Reading an Antibody Interface on a SnoaL-like Domain, One Substitution at a Time

Our target is a SnoaL-like domain protein from an unclassified Amycolatopsis, and the sequence we have may be just one domain of it. The binder is an antibody Fv, a heavy and a light variable domain, which I call HC and LC.

Here is the target sequence: METVAEQFNARINAHDLTGLGRLMSDDHRFVDTGGNVVAGKRACLAAWSEFFVAFPEYRNVVDSVTTEGSRISITGHSICPGHPALEGPARWTAVISADELVAEWHVQQG

And here is the starting antibody, the first baseline: VH: QVQLQQSGAELVKPGASVKLSCKASGYELLYVATYWVKQRPGQGLEWIGEIWTEDGEANFNEKFKSKATLTVDKSSSTAYMQLSSLTSEDSAVYYCTRMLFPGYWGQGTLVTVSA VL: DIQMTQSPASLSVSVGETVTITCRASENSFFGAAWYQQKQGKSPQLLVYAGDRLADGVPSRFSGSGSGTQYSLKINSLQSEDFGSYYCQHKGYNQLTFGGGTKLEIK

Folding the sequences together gives this model.
């Protein structure tokens, strides 16, 4: 079965804001590679919407998935032709809520 | 091609309120926000806030939180901005825009606050 | 609070010259800067988004560059229709700020 973290990543690759919102807890947080935090589901959806407009070729490629309690880690790499600062090995960690929603999506360089 | 059509010029008295409109027509992206921008005569551009058509949620520049109210009518693709307690500092051209890609702007609405 | 510093505030140049306008933000711009052109009496028009991507229909003599907190707009071989005002725009996660503008005038 596909994990909720894998479903979340699939919505990122599909640029599917509605689908992302359905998978987010109300107190959802996004943490970028610099440690900056976007708090709240609404603010996160706004950030994703603008990111998809700015970088329509961006996608994440999954190599492996590890589950440890309420944390699901995905390793892989990002692709965005023409934008090497957005490309390369990455790790995405999802913190899963009791309702099986993504409470936090954390991006780290791989 | 998307067009943003704004309501006509307003001449209003201090202390009044005014409601400006921004109607989108043509092709639109599925999940979009309408941004509002102020420009006083001879001055630069100043962001007021934005509102998302899908859910009516708004985000504001802190400077304008008590001045501006944003609403949207999803069925007519029309965003609204109400400016309250008007002063001469509110005399400006107000633009609506999709801001980023594809970057469409309305023609602007002149608001003149005159005693 | 995001501070945006755009320079120069004005620039007097001749047709055919190359100009560079710069913009510095107090915070990183993850989404990249955008650049707008505004001619007298008209609405702003998007030139560049995501730091270096040209908007549809924008001539290739315009180019954007930069990342993080520092961005530039370059106009090669300036044409008479390029005179007007130019604004950078920074978008953070919760804030949007324009630079103070650059007025580009005929020498």
């Amino acid at each position: 079965m596909e994990t909720v973290a894998e479903q979340f990543n699939a919505r990122i690759n599909a640029h599917d804001l509605t689908g992302l919102g359905r998978l987010m807890s109300d107190d959802h947080r996004f943490v970028d590679t610099g440690g900056n935090v976007v708090a709240g589901k609404r603010a996160c959806l706004a950030a994703w919407s603008e990111f998809f407009v700015a970088f329509p070729e961006y996608r994440n490629v999954v190599d492996s998935v590890t589950t440890e309690g309420s944390r699901i880690s995905i390793t892989g790499h990002s692709i965005c032709p023409g934008h090497p600062a957005l490309e390369g090995p990455a790790r995405w960690t999802a913190v899963i809520s009791a309702d099986e929603l993504v409470a936090e999506w954390h991006v780290q360089q791989g | 091609q998307v067009q943003l059509q704004q309501s006509g010029a307003e001449l209003v008295k201090p202390g009044a309120s005014v409601k400006l409109s921004c109607k989108a027509s043509g092709y639109e992206l599925l999940y979009v926000a309408t941004y509002w921008v102020k420009q006083r005569p001879g001055q630069g551009l100043e962001w007021i806030g934005e509102i998302w058509t899908e859910d009516g949620e708004a985000n504001f520049n802190e400077k304008f939180k008590s001045k501006a109210t944003l609403t949207v009518d999803k069925s007519s693709s029309t965003a609204y901005m109400q400016l309250s307690s008007l002063t001469s500092e509110d005399s400006a051209v107000y633009y609506c825009t999709r801001m980023l890609f594809p970057g469409y702007w309305g023609q602007g609405t002149l608001v003149t606050v005159s005693a | 609070d995001i501070q945006m510093t755009q320079s120069p505030a004005s620039l007097s140049v001749s047709v055919g010259e190359t100009v560079t306008i710069t913009c510095r933000a107090s915070e990183n711009s993850f989404f990249g800067a955008a650049w707008y052109q505004q001619k007298q009496g008209k609405s702003p028009q998007l030139l560049v988004y995501a730091g270096d991507r040209l908007a549809d229909g924008v001539p290739s003599r315009f180019s954007g560059s930069g990342s993080g907190t520092q961005y530039s707009l370059k106009i090669n071989s300036l044409q008479s229709e390029d005179f007007g005002s130019y604004y950078c725009q920074h978008k953070g996660y919760n804030q949007l700020t324009f630079g103070g503008g650059t007025k580009l005038e005929i020498k």

Numbering runs sequentially along each chain as shown, so it will not always match antibody numbering schemes. Binder residues always carry HC or LC; the others belong to the target.

The antibody sits over a mixed surface. Target helices supply L17, R42, A46, A47, E50, F51 and V53, a strand region supplies D32 and V38, and loops add F55 and H83. So there are greasy patches, but also a positive charge at R42 and negative ones at D32 and E50. At the start, HC D55 pairs with target R42 and LC K91 with target E50, while aromatic side chains cover much of the rest.

One caution before we begin: the structures and the verdicts on binding all come from computation, and nothing here has been measured. Each trial is compared with the baseline, the best design so far.

Trial 1 combines three substitutions, HC Y31→V / LC Y49→F / LC R53→L. HC Y31, in CDR-H1, packs against target L17. LC Y49, a framework residue, only grazes A54. LC R53, in CDR-L2, forms a salt bridge with target E57 and both hydrogen-bonds to and packs on H83. Predicted binding is weaker, and the baseline stays. The model gives no reliable pose for the variant, so its new contacts are unknown. One likely factor is that leucine has no charge to offer target E57, but three changes arrive together and the blame can't be divided.

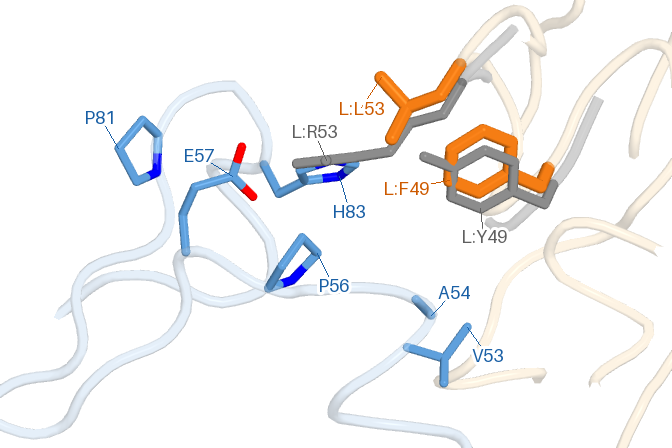
Trial 1, LC R53→L / LC Y49→F laid onto the earlier design's pose, with old side chains gray, new ones orange, and target residues including A54, E57 and H83 blue. Each close-up shows one of several predicted models, with close polar atoms joined by dashes; the discussion ignores those that don't recur across predictions.

Trial 2 returns to LC Y49 alone, with Y49→R. This is the framework tyrosine whose only target contact is that slight touch on A54. Again predicted binding is weaker, and the substitution is dropped. No dependable pose comes back, but a charged arginine probably gains little beside a small, nonpolar alanine.

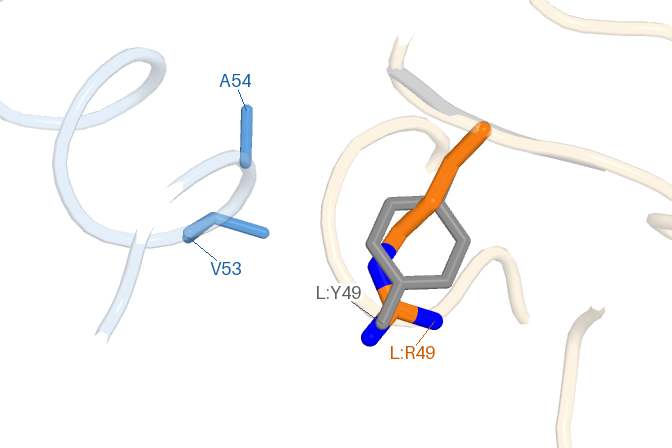
Trial 2, LC Y49→R laid onto the earlier design's pose, near target V53 and A54.

Trial 3 is LC A50→D, in CDR-L2, where the small alanine packs against target F55. The prediction comes out weaker, so the alanine stays. The variant's contacts can't be read with confidence. The likely problem is a negative charge placed next to a nonpolar phenylalanine ring.

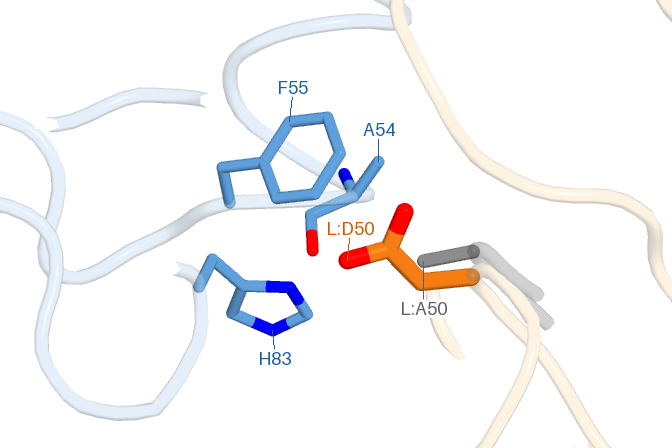
Trial 3, LC A50→D laid onto the earlier design's pose, with target A54, F55 and H83.

Trial 4 isolates LC R53 with R53→Y. In the baseline this arginine still holds its salt bridge to target E57 and its contacts with H83. Tyrosine in its place gives weaker predicted binding, and the baseline is unchanged. The new side chain's contacts are not resolved reliably. Tyrosine is large enough to pack but carries no positive charge, which may be what target E57 misses.

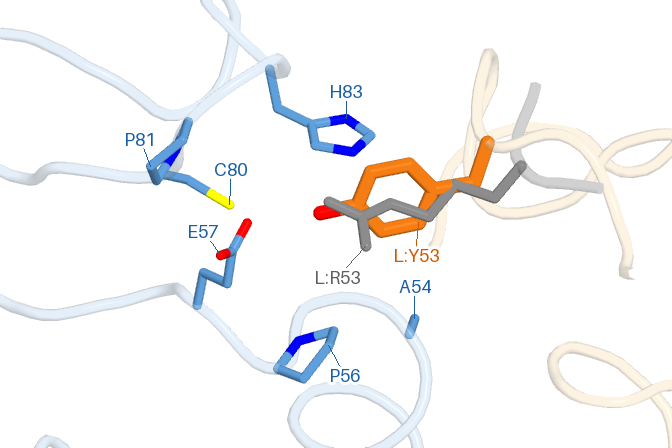
Trial 4, LC R53→Y, shown with target residues including P56, E57 and H83.

Trial 5 pairs HC L29→D with LC F30→V. HC L29, in CDR-H1, makes no lasting contact with the target. LC F30, in CDR-L1, packs against target F51 and L86. Predicted binding is stronger, and both substitutions go forward. Yet the new contacts are thin: HC D29 just brushes L17, and LC V30 just brushes F55. The contacts don't explain the gain, and the pair can't be separated.

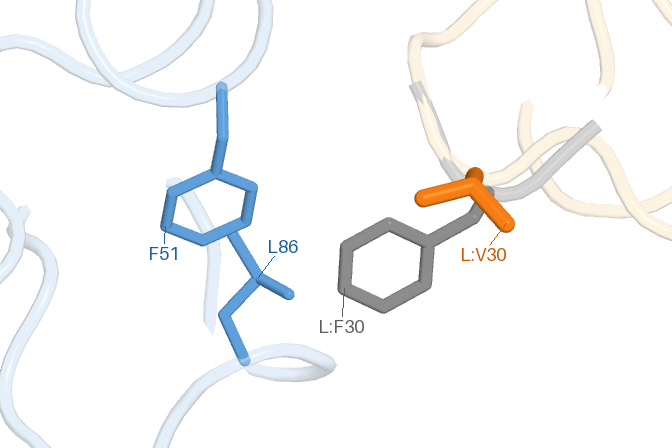
Trial 5, LC F30→V, with target F51 and L86.

Trial 6 is a single substitution in CDR-H2, HC W52→F. The tryptophan packs against target A46. With phenylalanine, predicted binding is much stronger, and this becomes the new baseline. HC F52 keeps A46 and adds packing on R42. Over on the light chain, D52 gains a hydrogen bond to target H83 as R53 gives its own up. A plausible reading is that the smaller aromatic ring suits this spot better than the bulkier one.

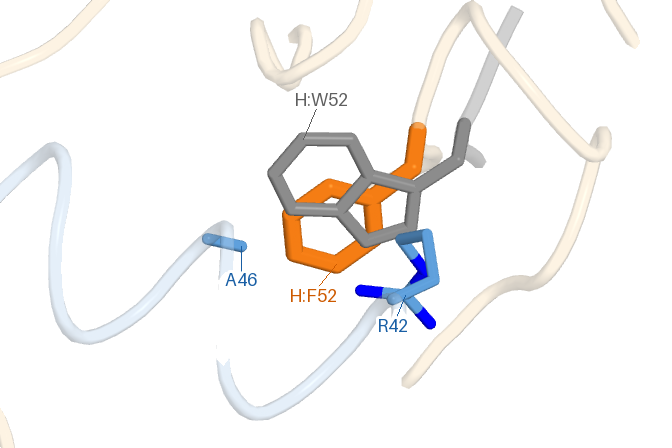
Trial 6, HC W52→F, with target R42 and A46.

Trial 7 brings HC Y35→W / LC Y49→S / LC D52→R. HC Y35, in CDR-H1, now has only a light touch on target E50. LC Y49 packs on A54. LC D52, in CDR-L2, hydrogen-bonds to and packs on H83. This time predicted binding is much weaker, and all three are discarded. There is no trustworthy pose to inspect. Serine offers far less surface than tyrosine for packing on A54, which may contribute, but the trial doesn't say which substitution matters most.

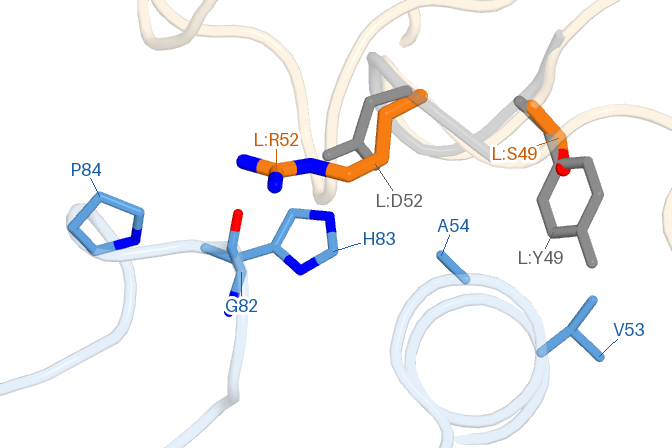
Trial 7, LC D52→R / LC Y49→S laid onto the earlier design's pose, near target residues including A54 and H83.

Trial 8 joins HC Y31→W and HC F52→D. The tyrosine packs on target L17 and L45, the phenylalanine on R42 and A46. Predicted binding falls by a large margin, and the baseline holds. The contacts are informative here. HC W31 touches R42, L45 and S49 but no longer L17. HC D52 does form a salt bridge with R42, and HC E54 now packs there too, yet A46 loses its partner. Perhaps the added charge pairing doesn't repay the lost nonpolar packing.

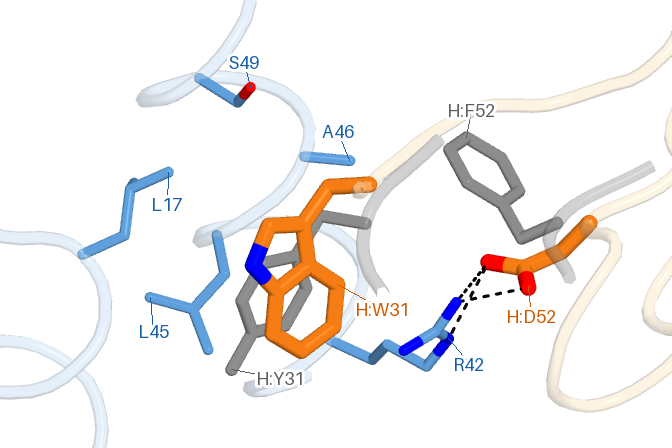
Trial 8, HC Y31→W / HC F52→D, with target residues including L17, R42, L45 and A46.

Trial 9 tests HC F101→A with LC F31→Y. HC F101, in CDR-H3, packs on target V53. LC F31, in CDR-L1, packs on A47, E50 and F51. Predicted binding is essentially level, so the baseline is kept. HC A101 only skims V53. LC Y31 still packs on E50 and F51, and now hydrogen-bonds to E50 and to the backbone of A47. Elsewhere, LC A50 loses F55 and LC D52 loses its hydrogen bond to H83. The tyrosine's added polarity may offset what the smaller alanine gives up, though the pair hides each one's share.

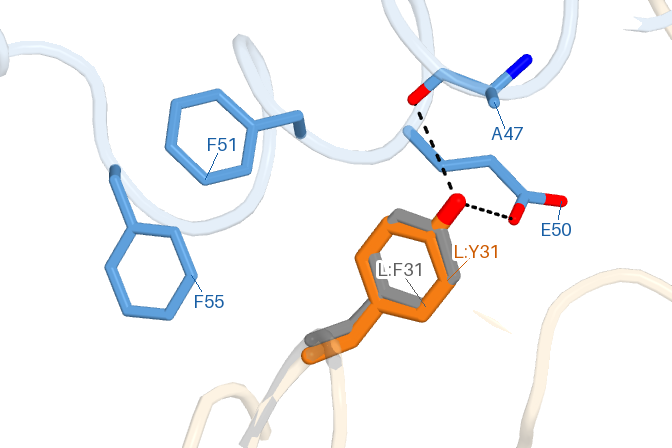
Trial 9, LC F31→Y, with target A47, E50, F51 and F55.

Trial 10 is HC E57→W, in CDR-H2. In the baseline this glutamate lightly touches target R42. Predicted binding becomes much weaker, and the glutamate stays. That may surprise you, because HC W57 packs on both R42 and A43. On the light chain, R53 regains a hydrogen bond to H83 but loses its packing on P56, and D52 loses its own bond to H83. The likeliest cost is a negative charge removed from beside a positive arginine: more contact, but poorer charge matching.

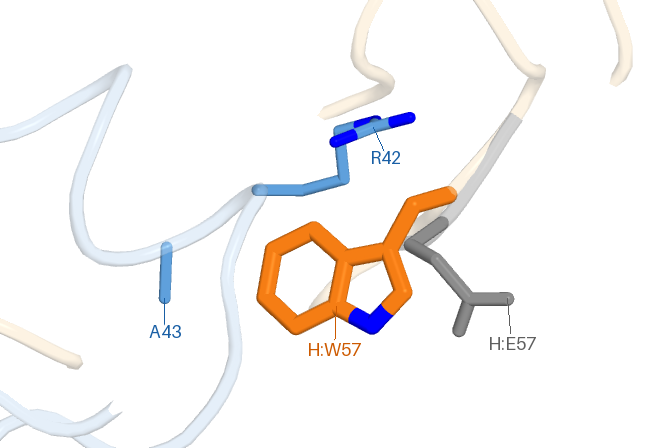
Trial 10, HC E57→W, the old binder laid onto the new pose, with target R42 and A43.

Trial 11 brings LC F31→Y back, now with HC L100→A and LC N94→T. LC F31 packs on target A47, E50 and F51. HC L100, in CDR-H3, packs on E50, and LC N94, in CDR-L3, has no steady contact. Predicted binding is stronger, and all three substitutions are carried forward. LC Y31 again hydrogen-bonds to the backbone of A47 while packing on E50 and F51. HC A100 keeps only a faint touch on E50, LC T94 still reaches nothing steadily, and LC A50 loses F55. A side chain that is both aromatic and polar seems to fit here, but the same tyrosine brought no net gain in trial 9, so the credit stays open.

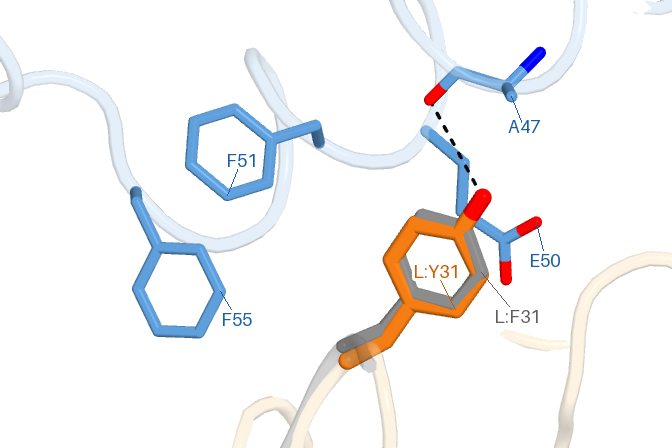
Trial 11, LC F31→Y, with target A47, E50, F51 and F55.

Trial 12 is HC F52→L / LC R53→N / LC Y93→T. HC F52 packs on target R42 and A46. LC R53 packs on P56 and pairs with target E57. LC Y93, in CDR-L3, hydrogen-bonds to D32 and packs on D32, N36, V38 and A47. The result is much weaker predicted binding, and none of the three is kept. The variant's contacts can't be assigned with confidence. Threonine is much smaller than tyrosine and probably can't cover that many neighbors, but the other two substitutions may share the cost.

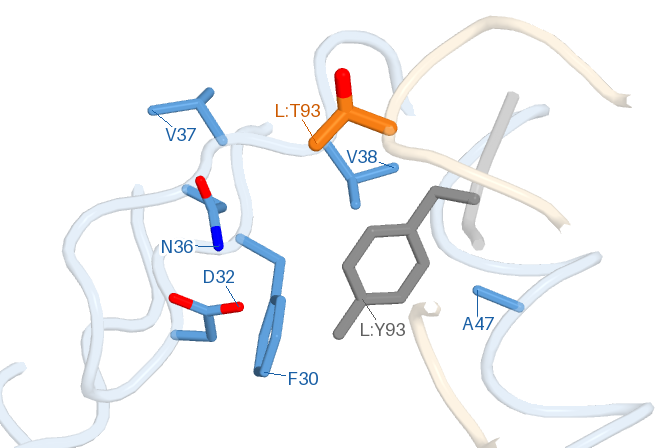
Trial 12, LC Y93→T, with target residues including D32, N36, V38 and A47.

Trial 13 combines HC P102→R / LC G51→N / LC D52→S. HC P102, in CDR-H3, and LC G51, in CDR-L2, have no steady target contact, while LC D52 hydrogen-bonds to H83. Predicted binding is stronger, and the baseline moves to this design. HC R102 now packs on V53, where HC F101 no longer does. LC N51 remains without a steady contact, and LC S52 only grazes H83. In CDR-H1, HC L30 packs on L17 and its backbone hydrogen-bonds to S49, while HC Y35 hydrogen-bonds to E50. These gains may outweigh the lost bond to H83, but no single substitution can claim them.

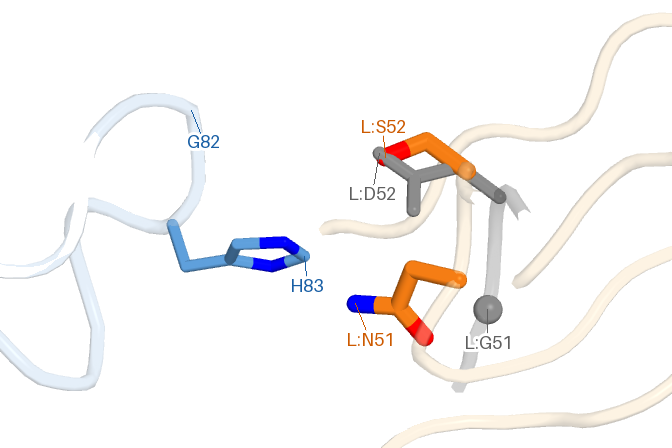
Trial 13, LC D52→S / LC G51→N, with target G82 and H83.

Trial 14 puts leucine at three heavy-chain positions, HC Y31→L / HC Y35→L / HC F52→L. HC Y31 packs on target L17, L45 and A46, HC Y35 hydrogen-bonds to E50, and HC F52 packs on R42 and A46. Predicted binding is weaker, and the baseline stands. HC L52 keeps both of its neighbors, but HC L31 holds only L45 and HC L35 touches nothing steadily. HC L30 loses L17 and S49, and the salt bridge to R42 passes from HC D55 to HC E54. A nonpolar leucine cannot replace the tyrosine's hydrogen bond to E50, which is probably part of the loss.

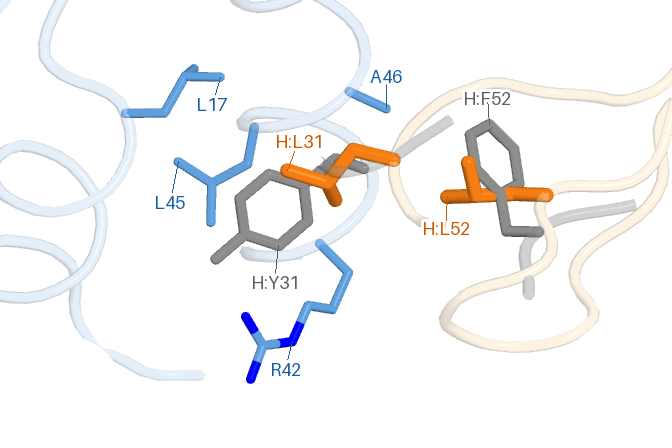
Trial 14, HC Y31→L / HC F52→L, with target L17, R42, L45 and A46.

Trial 15 changes residue 31 on both chains, HC Y31→M / LC Y31→W. The heavy-chain tyrosine packs on target L17, L45 and A46. The light-chain one packs on E50 and F51 and hydrogen-bonds to the backbone of A47. Predicted binding is much weaker, and both tyrosines remain. HC M31 keeps only L45. LC W31 packs on A47 and E50 without the hydrogen bond, LC V30 picks up F51, and the HC L30 backbone loses S49. Tryptophan is aromatic but bulkier, and that may not suit the light-chain site, though the two effects are mixed.

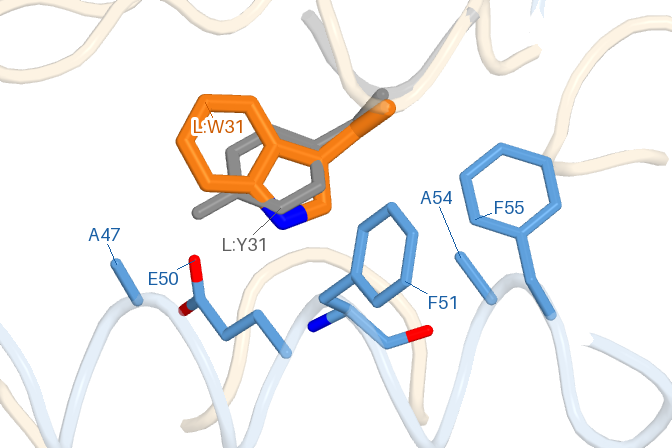
Trial 15, LC Y31→W, with target residues including A47, E50 and F51.

That is the last trial, and the design from trial 13 finishes as the overall best, with much stronger predicted binding than the starting antibody.

Its full sequence is: VH: QVQLQQSGAELVKPGASVKLSCKASGYEDLYVATYWVKQRPGQGLEWIGEIFTEDGEANFNEKFKSKATLTVDKSSSTAYMQLSSLTSEDSAVYYCTRMAFRGYWGQGTLVTVSA VL: DIQMTQSPASLSVSVGETVTITCRASENSVYGAAWYQQKQGKSPQLLVYANSRLADGVPSRFSGSGSGTQYSLKINSLQSEDFGSYYCQHKGYTQLTFGGGTKLEIK

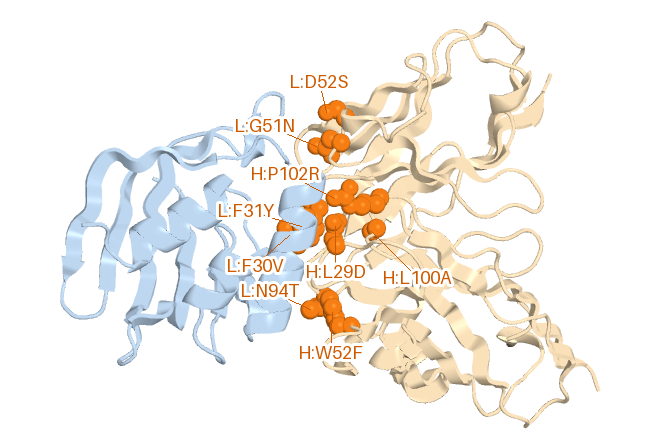
The whole final complex, with the target pale blue, the binder pale orange, and side chains that differ from the start shown as orange spheres.

So what does this target want from a binder? Around target R42 and A46, the predictions favor phenylalanine at HC 52: tryptophan alone is clearly worse, and aspartate and leucine fall short in combinations. Negative charge belongs nearby, with HC D55 pairing with R42 and HC E57 worth keeping. At HC 31, valine, tryptophan, leucine and methionine all appear in weaker designs, so tyrosine is the safer choice against L17, L45 and A46, although none was tried alone. HC Y35 is similar, with its hydrogen bond to E50.

On the light chain, tyrosine at 31 and 93 combines packing with hydrogen bonding, near A47 and D32 respectively, though neither is tested alone. LC K91 offers E50 a matching positive charge and is never varied. Keep the arginine at LC 53, even though its final contact is packing on P56 rather than a salt bridge. Keep LC A50 small and uncharged beside F55, and LC Y49 aromatic and uncharged near A54.

What the predictions warn against is a charge set against the nonpolar patches, or extra bulk bought at the price of a good charge match. The remaining changes, including HC R102 and LC S52, arrived in groups, so treat them as parts of a successful combination, not as rules.